Mutating a minibinder against a phosphoglycerate mutase-like protein from Suessiales

The surface that this binder covered was a stretch of the target's β-sheet together with the loops around it. The target was a phosphoglycerate mutase-like protein from Suessiales, possibly a single domain of it, and the binder was a 66-residue minibinder. Structures and outcomes were all computed, so every gain, loss or tie in binding is a prediction rather than a measurement.

Target sequence: MSVAFCVPLGECKVVHFLRHAEAESNAAAHRFSRGSAEYDAAYADVIHFDSVLSATGQAQCERLRSQLAASARYKAVICSPLRRTLQTASQVFDDHSVPWLALEEAREYSQGHNRPCDCRRSKAQQQADFPQVDFSRVPDGEDAFAQTVETEEALDLRCSALLRILWQRPESHLAVVSHTGFLTRLFSKHLSWSGGPEKAAFSNCELRSVMLAFGDVPD

Starting binder: MEKRRKEYPDEGITVDVEVTDEGIRLVLKDEDGMEYYLKVPTDYDDLSEDEIVDEFVKKYLELMEE

Here is the predicted structure of the unmutated complex.
Amino acid sequence: MSVAFCVPLGECKVVHFLRHAEAESNAAAHRFSRGSAEYDAAYADVIHFDSVLSATGQAQCERLRSQLAASARYKAVICSPLRRTLQTASQVFDDHSVPWLALEEAREYSQGHNRPCDCRRSKAQQQADFPQVDFSRVPDGEDAFAQTVETEEALDLRCSALLRILWQRPESHLAVVSHTGFLTRLFSKHLSWSGGPEKAAFSNCELRSVMLAFGDVPD
Amino acid sequence: MEKRRKEYPDEGITVDVEVTDEGIRLVLKDEDGMEYYLKVPTDYDDLSEDEIVDEFVKKYLELMEE
């Protein structure tokens, strides 16, 4: 989706985009240089299947929660169905009276690296651990998503699909918890923001609040 | 590329404005330390930079007053 604004601005929504806090898989790999054999081997370790937050990641969540207090308004939480994003969302946002929805559209960019951390536990296991989250839109059965090499075109379609879902929701304030590959693409190609495409990458537990205008969206 | 700051002291808001050849980039900072981003095209609808910034603040305030 391209941003097209008319002044006065049409209907707008505030969306708080959040990359999950540090996961055990990040902690293991980032002791090594990106691109090194050790870095790749750390991410390939099956111990990181649907990885959980590290102790550092949990501290990042507590810090962000304290900074936000009552400052960030949201009326719904949209979350990738991976554990690290569900844990981050649950520890940072604490209003369980609003809808919480898991969407495959918010999952990490699947580049065919076969990273166990990007594979998901069963829907039943996720629902049992996150009972406030609505998983009805997550497909039943085996996790086919992480076994697919995703082209850049498919990623762009998924970015557009997520934005369309946010627009179609009734809430004017939303939180979205996702991953660096997806969010970097979203912010570099699908959203205009003050940091520009060179600064699109998200740090662990980084929150960016964007006011989006959804008028004049093609298709 | 020019950078400017416009202040709204009664609302506790500042807006950083950066004009580039790709558009006008806006960063609103409120009293609680939250930052809100918007980018619009250059020469948007023949409005001045100040008018665009005022409209951004107006929409922000409308959303925050809900």
């Amino acid at each position: 989706m391209s941003v097209a604004f008319c002044v006065p601005l049409g209907e707008c929504k505030v969306v708080h985009f959040l990359r999950h806090a540090e996961a055990e898989s990040n902690a293991a790999a980032h002791r090594f240089s990106r691109g090194s054999a050790e870095y790749d081997a750390a991410y390939a370790d099956v111990i990181h299947f649907d990885s959980v937050l590290s102790a550092t990641g949990q501290a990042q969540c507590e810090r962000l929660r304290s900074q936000l207090a009552a400052s960030a308004r949201y009326k719904a939480v949209i979350c990738s169905p991976l554990r690290r994003t569900l844990q981050t969302a649950s520890q940072v946002f604490d209003d369980h009276s609003v809808p919480w929805l898991a969407l495959e559209e918010a999952r990490e960019y699947s580049q065919g690296h076969n990273r166990p951390c990007d594979c998901r536990r069963s829907k039943a296991q996720q629902q049992a651990d996150f009972p406030q989250v609505d998983f009805s839109r997550v497909p039943d059965g085996e996790d086919a998503f992480a076994q697919t090499v995703e082209t850049e075109e498919a990623l762009d379609l998924r970015c557009s699909a997520l934005l369309r879902i946010l627009w179609q929701r009734p809430e004017s304030h939303l939180a979205v918890v996702s991953h660096t590959g997806f969010l970097t693409r979203l912010f570099s190609k699908h959203l205009s923001w003050s940091g520009g495409p060179e600064k699109a990458a998200f740090s662990n537990c980084e929150l960016r609040s964007v006011m989006l205008a959804f008028g004049d969206v093609p298709d | 590329m020019e950078k400017r700051r416009k202040e709204y002291p009664d609302e506790g808001i500042t807006v950083d404005v950066e004009v580039t050849d790709e558009g006008i980039r806006l960063v609103l900072k409120d009293e609680d330390g939250m930052e809100y981003y918007l980018k619009v095209p250059t020469d948007y609808d023949d409005l001045s930079e100040d008018e665009i910034v005022d409209e951004f603040v107006k929409k922000y305030l409308e959303l925050m007053e809900e």

At the start, the binder's fourth strand paired with the target's backbone at Ser209 and Met211, while its helix lay against target Leu9, Cys12 and Met211. Each variant added mutations to the current lead, the best design up to that point. Mutated positions always belong to the binder.

1. Lys39Ala and Met64Gln were applied to the starting design. Lys39, in the fourth strand, had rested on target Ser192, and the helix residue Met64 had hydrogen-bonded through its backbone to target Arg73. The pair was predicted to tighten binding and became the current lead. The binder shifted: Ala39 packed on target Trp193 and Val210 and made backbone hydrogen bonds with Met211 and Ala213, while Gln64 kept the Arg73 bond. A smaller side chain may have let the strand approach more closely, though neither mutation was tested alone.

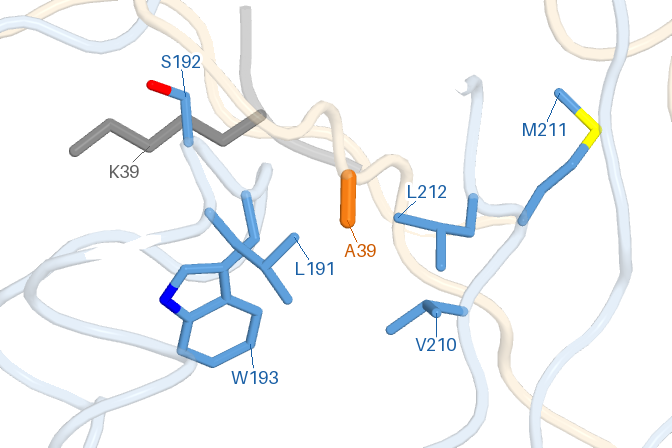
Lys39Ala near target Ser192, Trp193 and Val210, with the old binder overlaid on the new pose, the old side chain gray, the new one orange and target residues blue. Throughout, dashed lines are the polar contacts of just the one model drawn; a bond that most other predictions lack is treated as absent in the text.

2. Leu38Pro came with Tyr60Phe. Leu38, in the fourth strand, had packed on target Phe5 and Leu9 and bonded through its backbone to Ser194; Tyr60, in the helix, only grazed target Met211. The modelled interaction was disfavoured, and the lead stayed. No reliable pose emerged. Proline lacks an amide hydrogen and fits poorly in strands, making it the likelier cause.

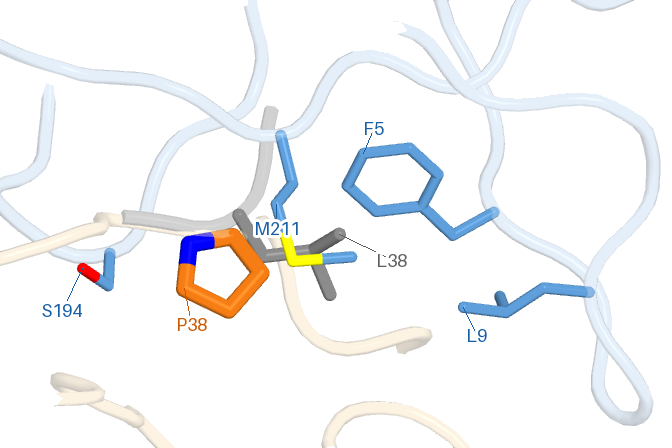
Leu38Pro beside target Phe5, Leu9, Ser194 and Met211.

3. Tyr36Phe and Tyr60Phe each removed a hydroxyl. Tyr36, in the fourth strand, had lain on target Val14, His16 and Ser209, and Tyr60 had brushed target Met211. Against the current lead, predicted binding came out stronger, and both were carried forward. The rings kept the same neighbours, so the contacts did not explain the gain. One possibility is that a hydroxyl had been partly buried without a good partner.

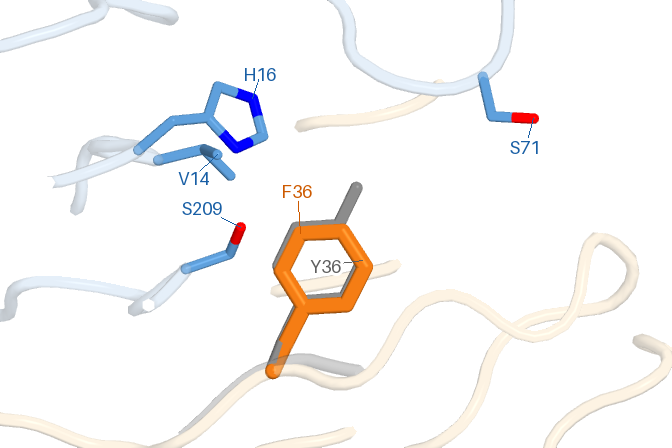
Tyr36Phe against target Val14, His16 and Ser209.

4. Met34Arg and Leu47Pro changed a strand residue that touched target Ser71 and Ala72 and a loop residue that touched target Phe5, Cys6 and Val7. They made the computed interaction neither stronger nor weaker and were not kept. Arg34 hydrogen-bonded to the target's Ser71 backbone, Pro47 retained only Val7, and binder Pro41 reached target Phe214. The new contacts may have offset the lost packing.

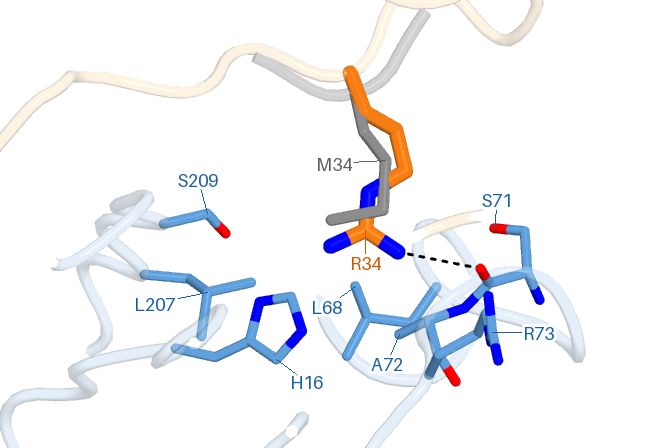
Met34Arg near target Ser71, Ala72 and Arg73.

5. Leu26Tyr was combined with Phe36Ser. Leu26, in the third strand, had packed on target Ser194 and bonded to it through the backbone, while Phe36 covered target Val14, His16 and Ser209. The predicted verdict was a large loss, and the lead stood. The binder could no longer be placed with confidence. Serine could hardly cover what the ring had, and tyrosine may have crowded position 26; either could have been responsible.

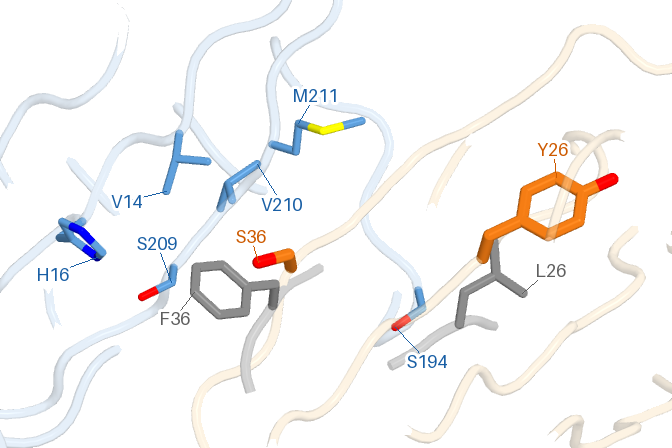
Phe36Ser and Leu26Tyr with target Val14, His16, Ser194 and Ser209.

6. Glu55Asp and Phe56Tyr were neighbours in the helix. Glu55 had lain along target Val7, Pro8 and Leu9, bonding to the Leu9 backbone, and Phe56 had packed on target Met211. The expected effect on binding was unfavourable, so both were dropped. The shorter Asp55 kept the hydrogen bond but lost the Leu9 packing, and binder Leu26 lost part of its hold on target Ser194. Tyr56 still met Met211, perhaps bringing a hydroxyl into nonpolar surroundings.

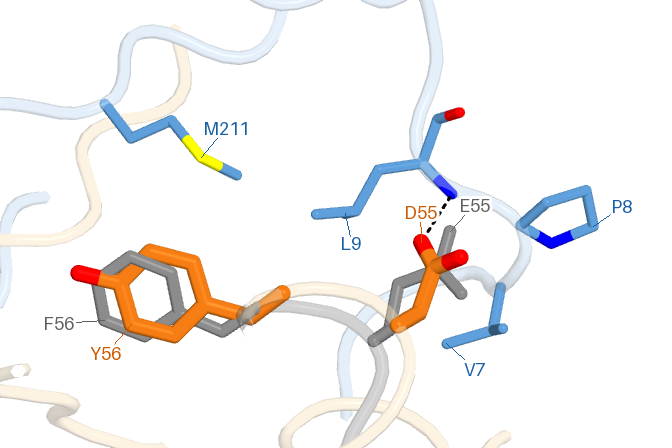
Glu55Asp and Phe56Tyr beside target Val7, Pro8, Leu9 and Met211.

7. Met34Glu and Ala39Trp both fell in the fourth strand. Met34 had touched target Ser71 and Ala72; Ala39 had packed on target Trp193 and Val210 and paired with the backbone at Met211 and Ala213. The mutations were predicted to loosen binding greatly and were discarded. The binder moved, leaving Glu34 at target Ala69 and Trp39 on Ser192 and Trp193. Backbone bonds from binder positions 26 and 39 disappeared, suggesting that the bulky indole pushed the strands out of place.

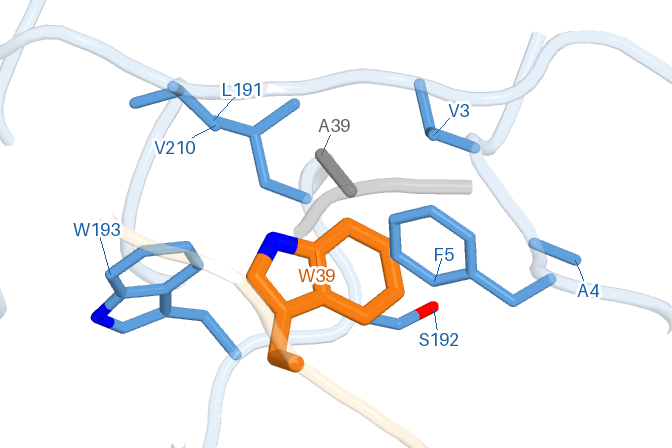
Ala39Trp near target Ser192, Trp193 and Val210, with the old binder overlaid on the new pose.

8. Leu38Asn came with Asp45Lys. Leu38 had packed on target Phe5 and Leu9 and bonded to Ser194, whereas Asp45, in a loop, skimmed target Ala4, Phe5 and Cys6. The modelled interaction was heavily disfavoured, leaving the lead unchanged. Asn38 added a side-chain hydrogen bond to Ser194 but lost the hydrophobic packing, and Lys45 made no lasting contact. The extra bond was probably poor compensation for the leucine's nonpolar surface.

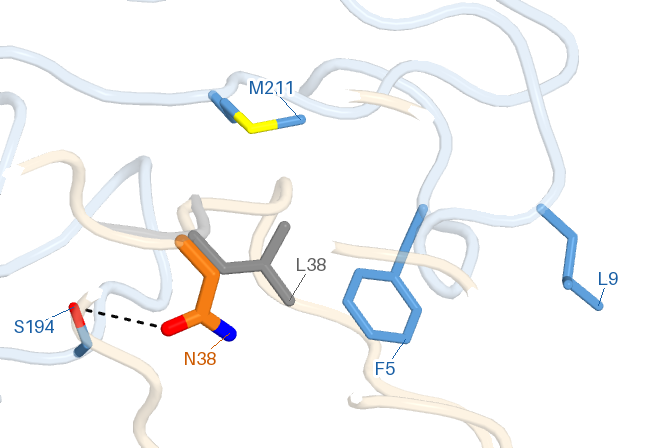
Leu38Asn among target Phe5, Leu9, Ser194 and Met211.

9. Leu26Met and Thr42Val altered the strand residue on target Ser194 and a loop residue at the fringe of target Ser192. Against the current lead, predicted binding was about equivalent, and neither was adopted. Met26 preserved the leucine's contacts, as a flexible side chain of similar size might. Val42 packed on target His190 and Leu191 and made a backbone bond with His190, so more contacts did not automatically mean a better design.

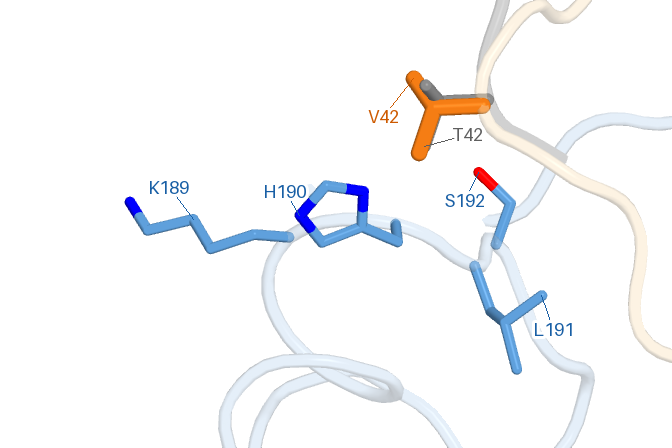
Thr42Val beside target His190, Leu191 and Ser192.

10. Leu38Glu and Leu63Phe replaced two leucines. Leu38 had sat on target Phe5 and Leu9, and Leu63, in the helix, had packed on target Cys12, Lys13 and Met211 with a backbone bond to Arg73. They made the computed interaction much weaker, and the lead was retained. No dependable pose was found. Burying a carboxylate at 38 would be costly, in line with the asparagine result, but the larger ring at 63 could also have contributed.

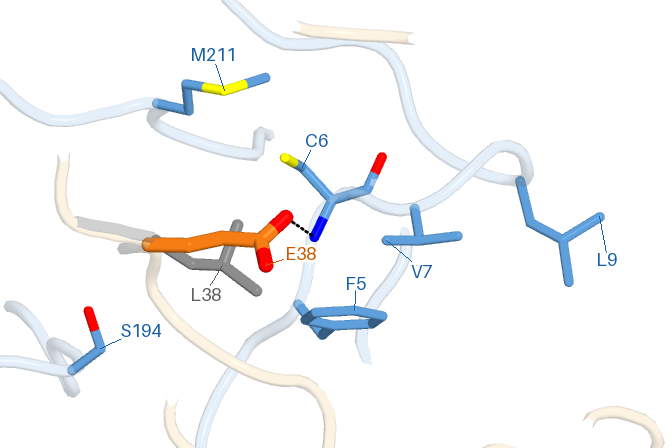
Leu38Glu near target Phe5, Val7, Leu9 and Met211.

11. Asp32Ser was paired with Phe56Tyr. Asp32, in a loop, had lightly touched target Ser71, and Phe56 had packed on target Met211. The predicted verdict was a loss, so neither was kept. Both new residues made the same contacts as the old ones, leaving no visible explanation. Still, Tyr56 had now fared worse with two different partners, which pointed towards its hydroxyl.

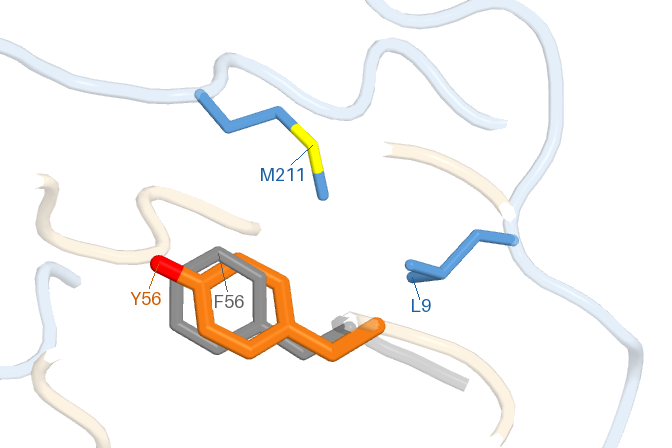
Phe56Tyr beside target Leu9 and Met211.

12. Ala39Thr and Ile52Tyr changed the strand residue on target Trp193 and Val210 and a helix residue on target Phe5 and Leu9. The expected effect was strongly unfavourable, and the lead held. Thr39 sat on target Ser192 and Trp193 without the alanine's backbone bonds, and Tyr52 traded its packing for a hydrogen bond to the Phe5 backbone. Binder Leu26 also lost its bonds to target Ser194. Even a small branched residue may have been too much at 39, although the loss of Ile52 was an equally plausible cause.

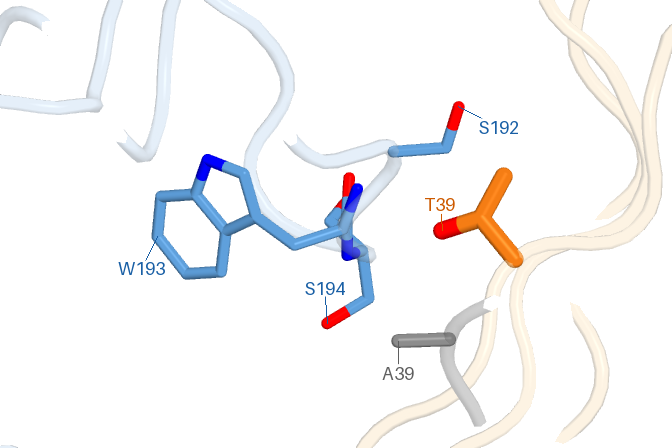
Ala39Thr near target Ser192, Trp193 and Ser194, with the old binder overlaid on the new pose.

13. Tyr44Met came with the reversion Phe60Tyr. Tyr44, in a loop, had packed on target Phe5 and Cys6, and Phe60 had only grazed target Met211. The pair was predicted to leave binding about the same and was not adopted. Met44 covered the same residues, so a ring seemed unnecessary there, and Tyr60 remained marginal. Unless the effects cancelled, this suggested that Tyr36Phe had supplied most of the gain in variant 3.

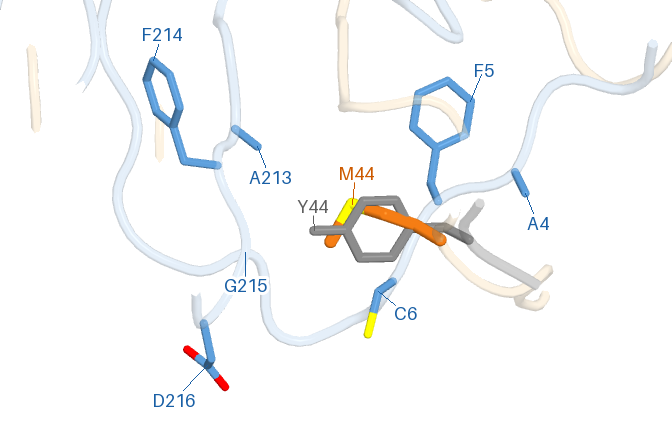
Tyr44Met against target Ala4, Phe5 and Cys6.

14. Gly23Phe, in the third strand, and Glu65Ala, in the helix, changed residues with no persistent target contact. The modelled interaction was favoured, and this variant became the current lead. The binder shifted, Phe23 packed on target Ser192, and Ala65 brushed target Arg73. Binder Asp30 gained a hydrogen bond to target Ser71, while binder Arg25 lost a salt bridge to target Glu198 and Leu26 lost its pairing with the target's Ser194 backbone. The ring may have added useful contact area, but its effect could not be separated from that of Ala65.

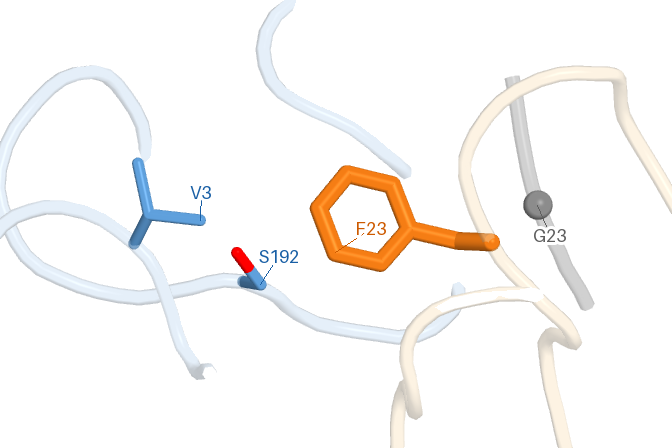
Gly23Phe near target Val3 and Ser192, with the old binder overlaid on the new pose.

15. Arg25Tyr and Lys29Arg were both in the third strand, where Arg25 had rested on target Ser194 and Lys29 had no regular partner. Against the current lead, predicted binding was roughly equivalent, and they were set aside. Arg29 stayed clear of the target, while Tyr25 spread across target Ser192, Trp193 and Ser194. Binder Leu26, Tyr37 and Leu38 lost contacts with Ser194, which may have cancelled any benefit.

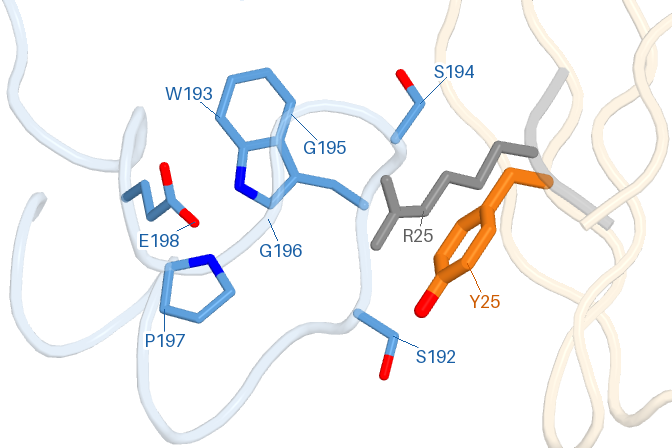
Arg25Tyr over target Ser192, Trp193 and Ser194.

16. Glu35Ala came with Leu63Phe. Glu35, in the fourth strand, had just reached target Ser209; Leu63 had packed on target Cys12 and Met211 and bonded through its backbone to Arg73 and His173. The mutations made the computed interaction far weaker and were discarded. As in variant 10, no credible pose remained. Phe63 was common to both, suggesting that a ring did not fit the leucine's site.

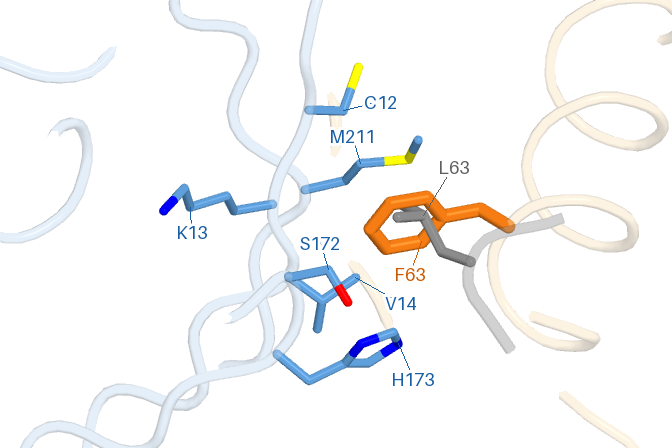
Leu63Phe among target Cys12, Val14, His173 and Met211.

17. Tyr44Gln and Leu63Trp replaced the loop residue now on target Val7 and Pro8 and the leucine on target Cys12 and Met211. The predicted verdict was a large loss, so the lead stayed. Gln44 kept only Val7. Trp63 left Cys12 and Met211 for target Val14, Ser172 and His173, and binder Gln64 lost its hydrogen bonds to target Ser71 and His173. The indole probably could not fit where leucine had, though the smaller contact at 44 may have added to the cost.

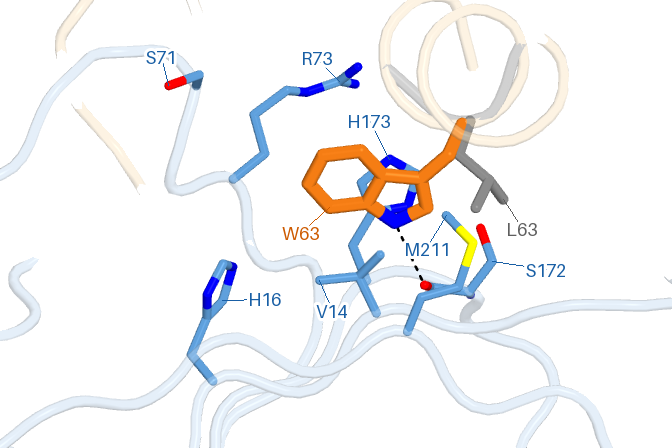
Leu63Trp near target Val14, Ser172, His173 and Met211.

18. Arg25Tyr was combined with Glu35Leu. Arg25 had lain on target Ser194, and Glu35 had skimmed target Ser209. The expected effect on binding was unfavourable, and neither was kept. Tyr25 gained and displaced the same contacts as in variant 15, while Leu35 remained marginal. That comparison pointed towards Glu35Leu, although the contacts did not show why.

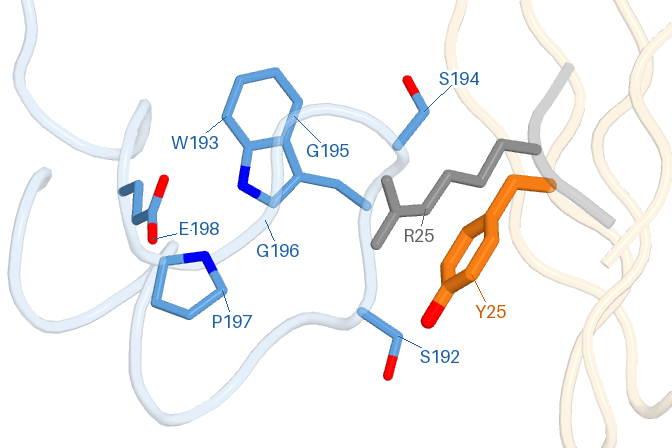
Arg25Tyr beside target Ser192, Trp193 and Ser194.

The best design overall was variant 14, which carried Gly23Phe, Tyr36Phe, Lys39Ala, Tyr60Phe, Met64Gln and Glu65Ala. It was predicted to bind far better than the starting design, with a confidently modelled interface.

Final binder: MEKRRKEYPDEGITVDVEVTDEFIRLVLKDEDGMEFYLAVPTDYDDLSEDEIVDEFVKKFLELQAE

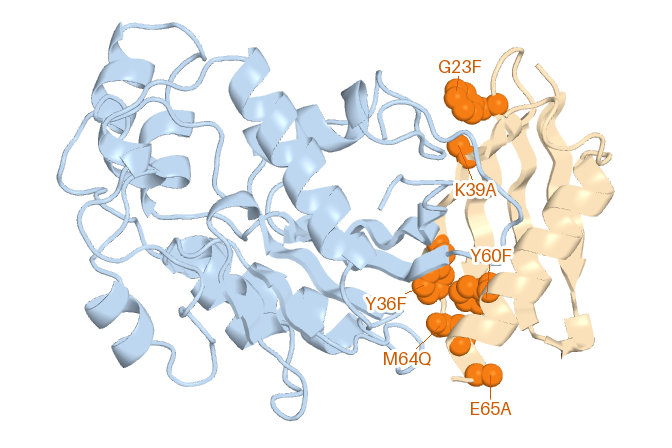
The final complex, with the target pale blue, the binder pale orange and the side chains that differ from the start shown as orange spheres.

The predictions favoured a binder that paired its fourth strand with the target's sheet and surrounded that pairing with well-fitted nonpolar side chains. Binder Tyr37 supplied the backbone bonds to target Ser209 and Met211, while Phe36 covered target Val14 and Ser209. Target Met211 was the hub, met by binder Leu38, Phe56, Lys59 and Leu63. Beside target Ser192 and Trp193, alanine was preferred at binder position 39, even though its early backbone bonds were absent from the final pose, and there was room for phenylalanine at 23. At the rim, binder Asp30, Gln64 and Glu66 hydrogen-bonded to target Ser71, His173 and Ser172, respectively.

Since mutations came in pairs, the firmest warnings were the recurring ones: proline or polar residues at binder position 38, aromatic rings at 63, tyrosine at 56 and residues larger than alanine at 39. Serine at 36 and tyrosine at 26 or 52 were suspect on thinner evidence. Overall, the predictions favoured keeping snug hydrophobic packing over trading it for bulk or an extra hydrogen bond.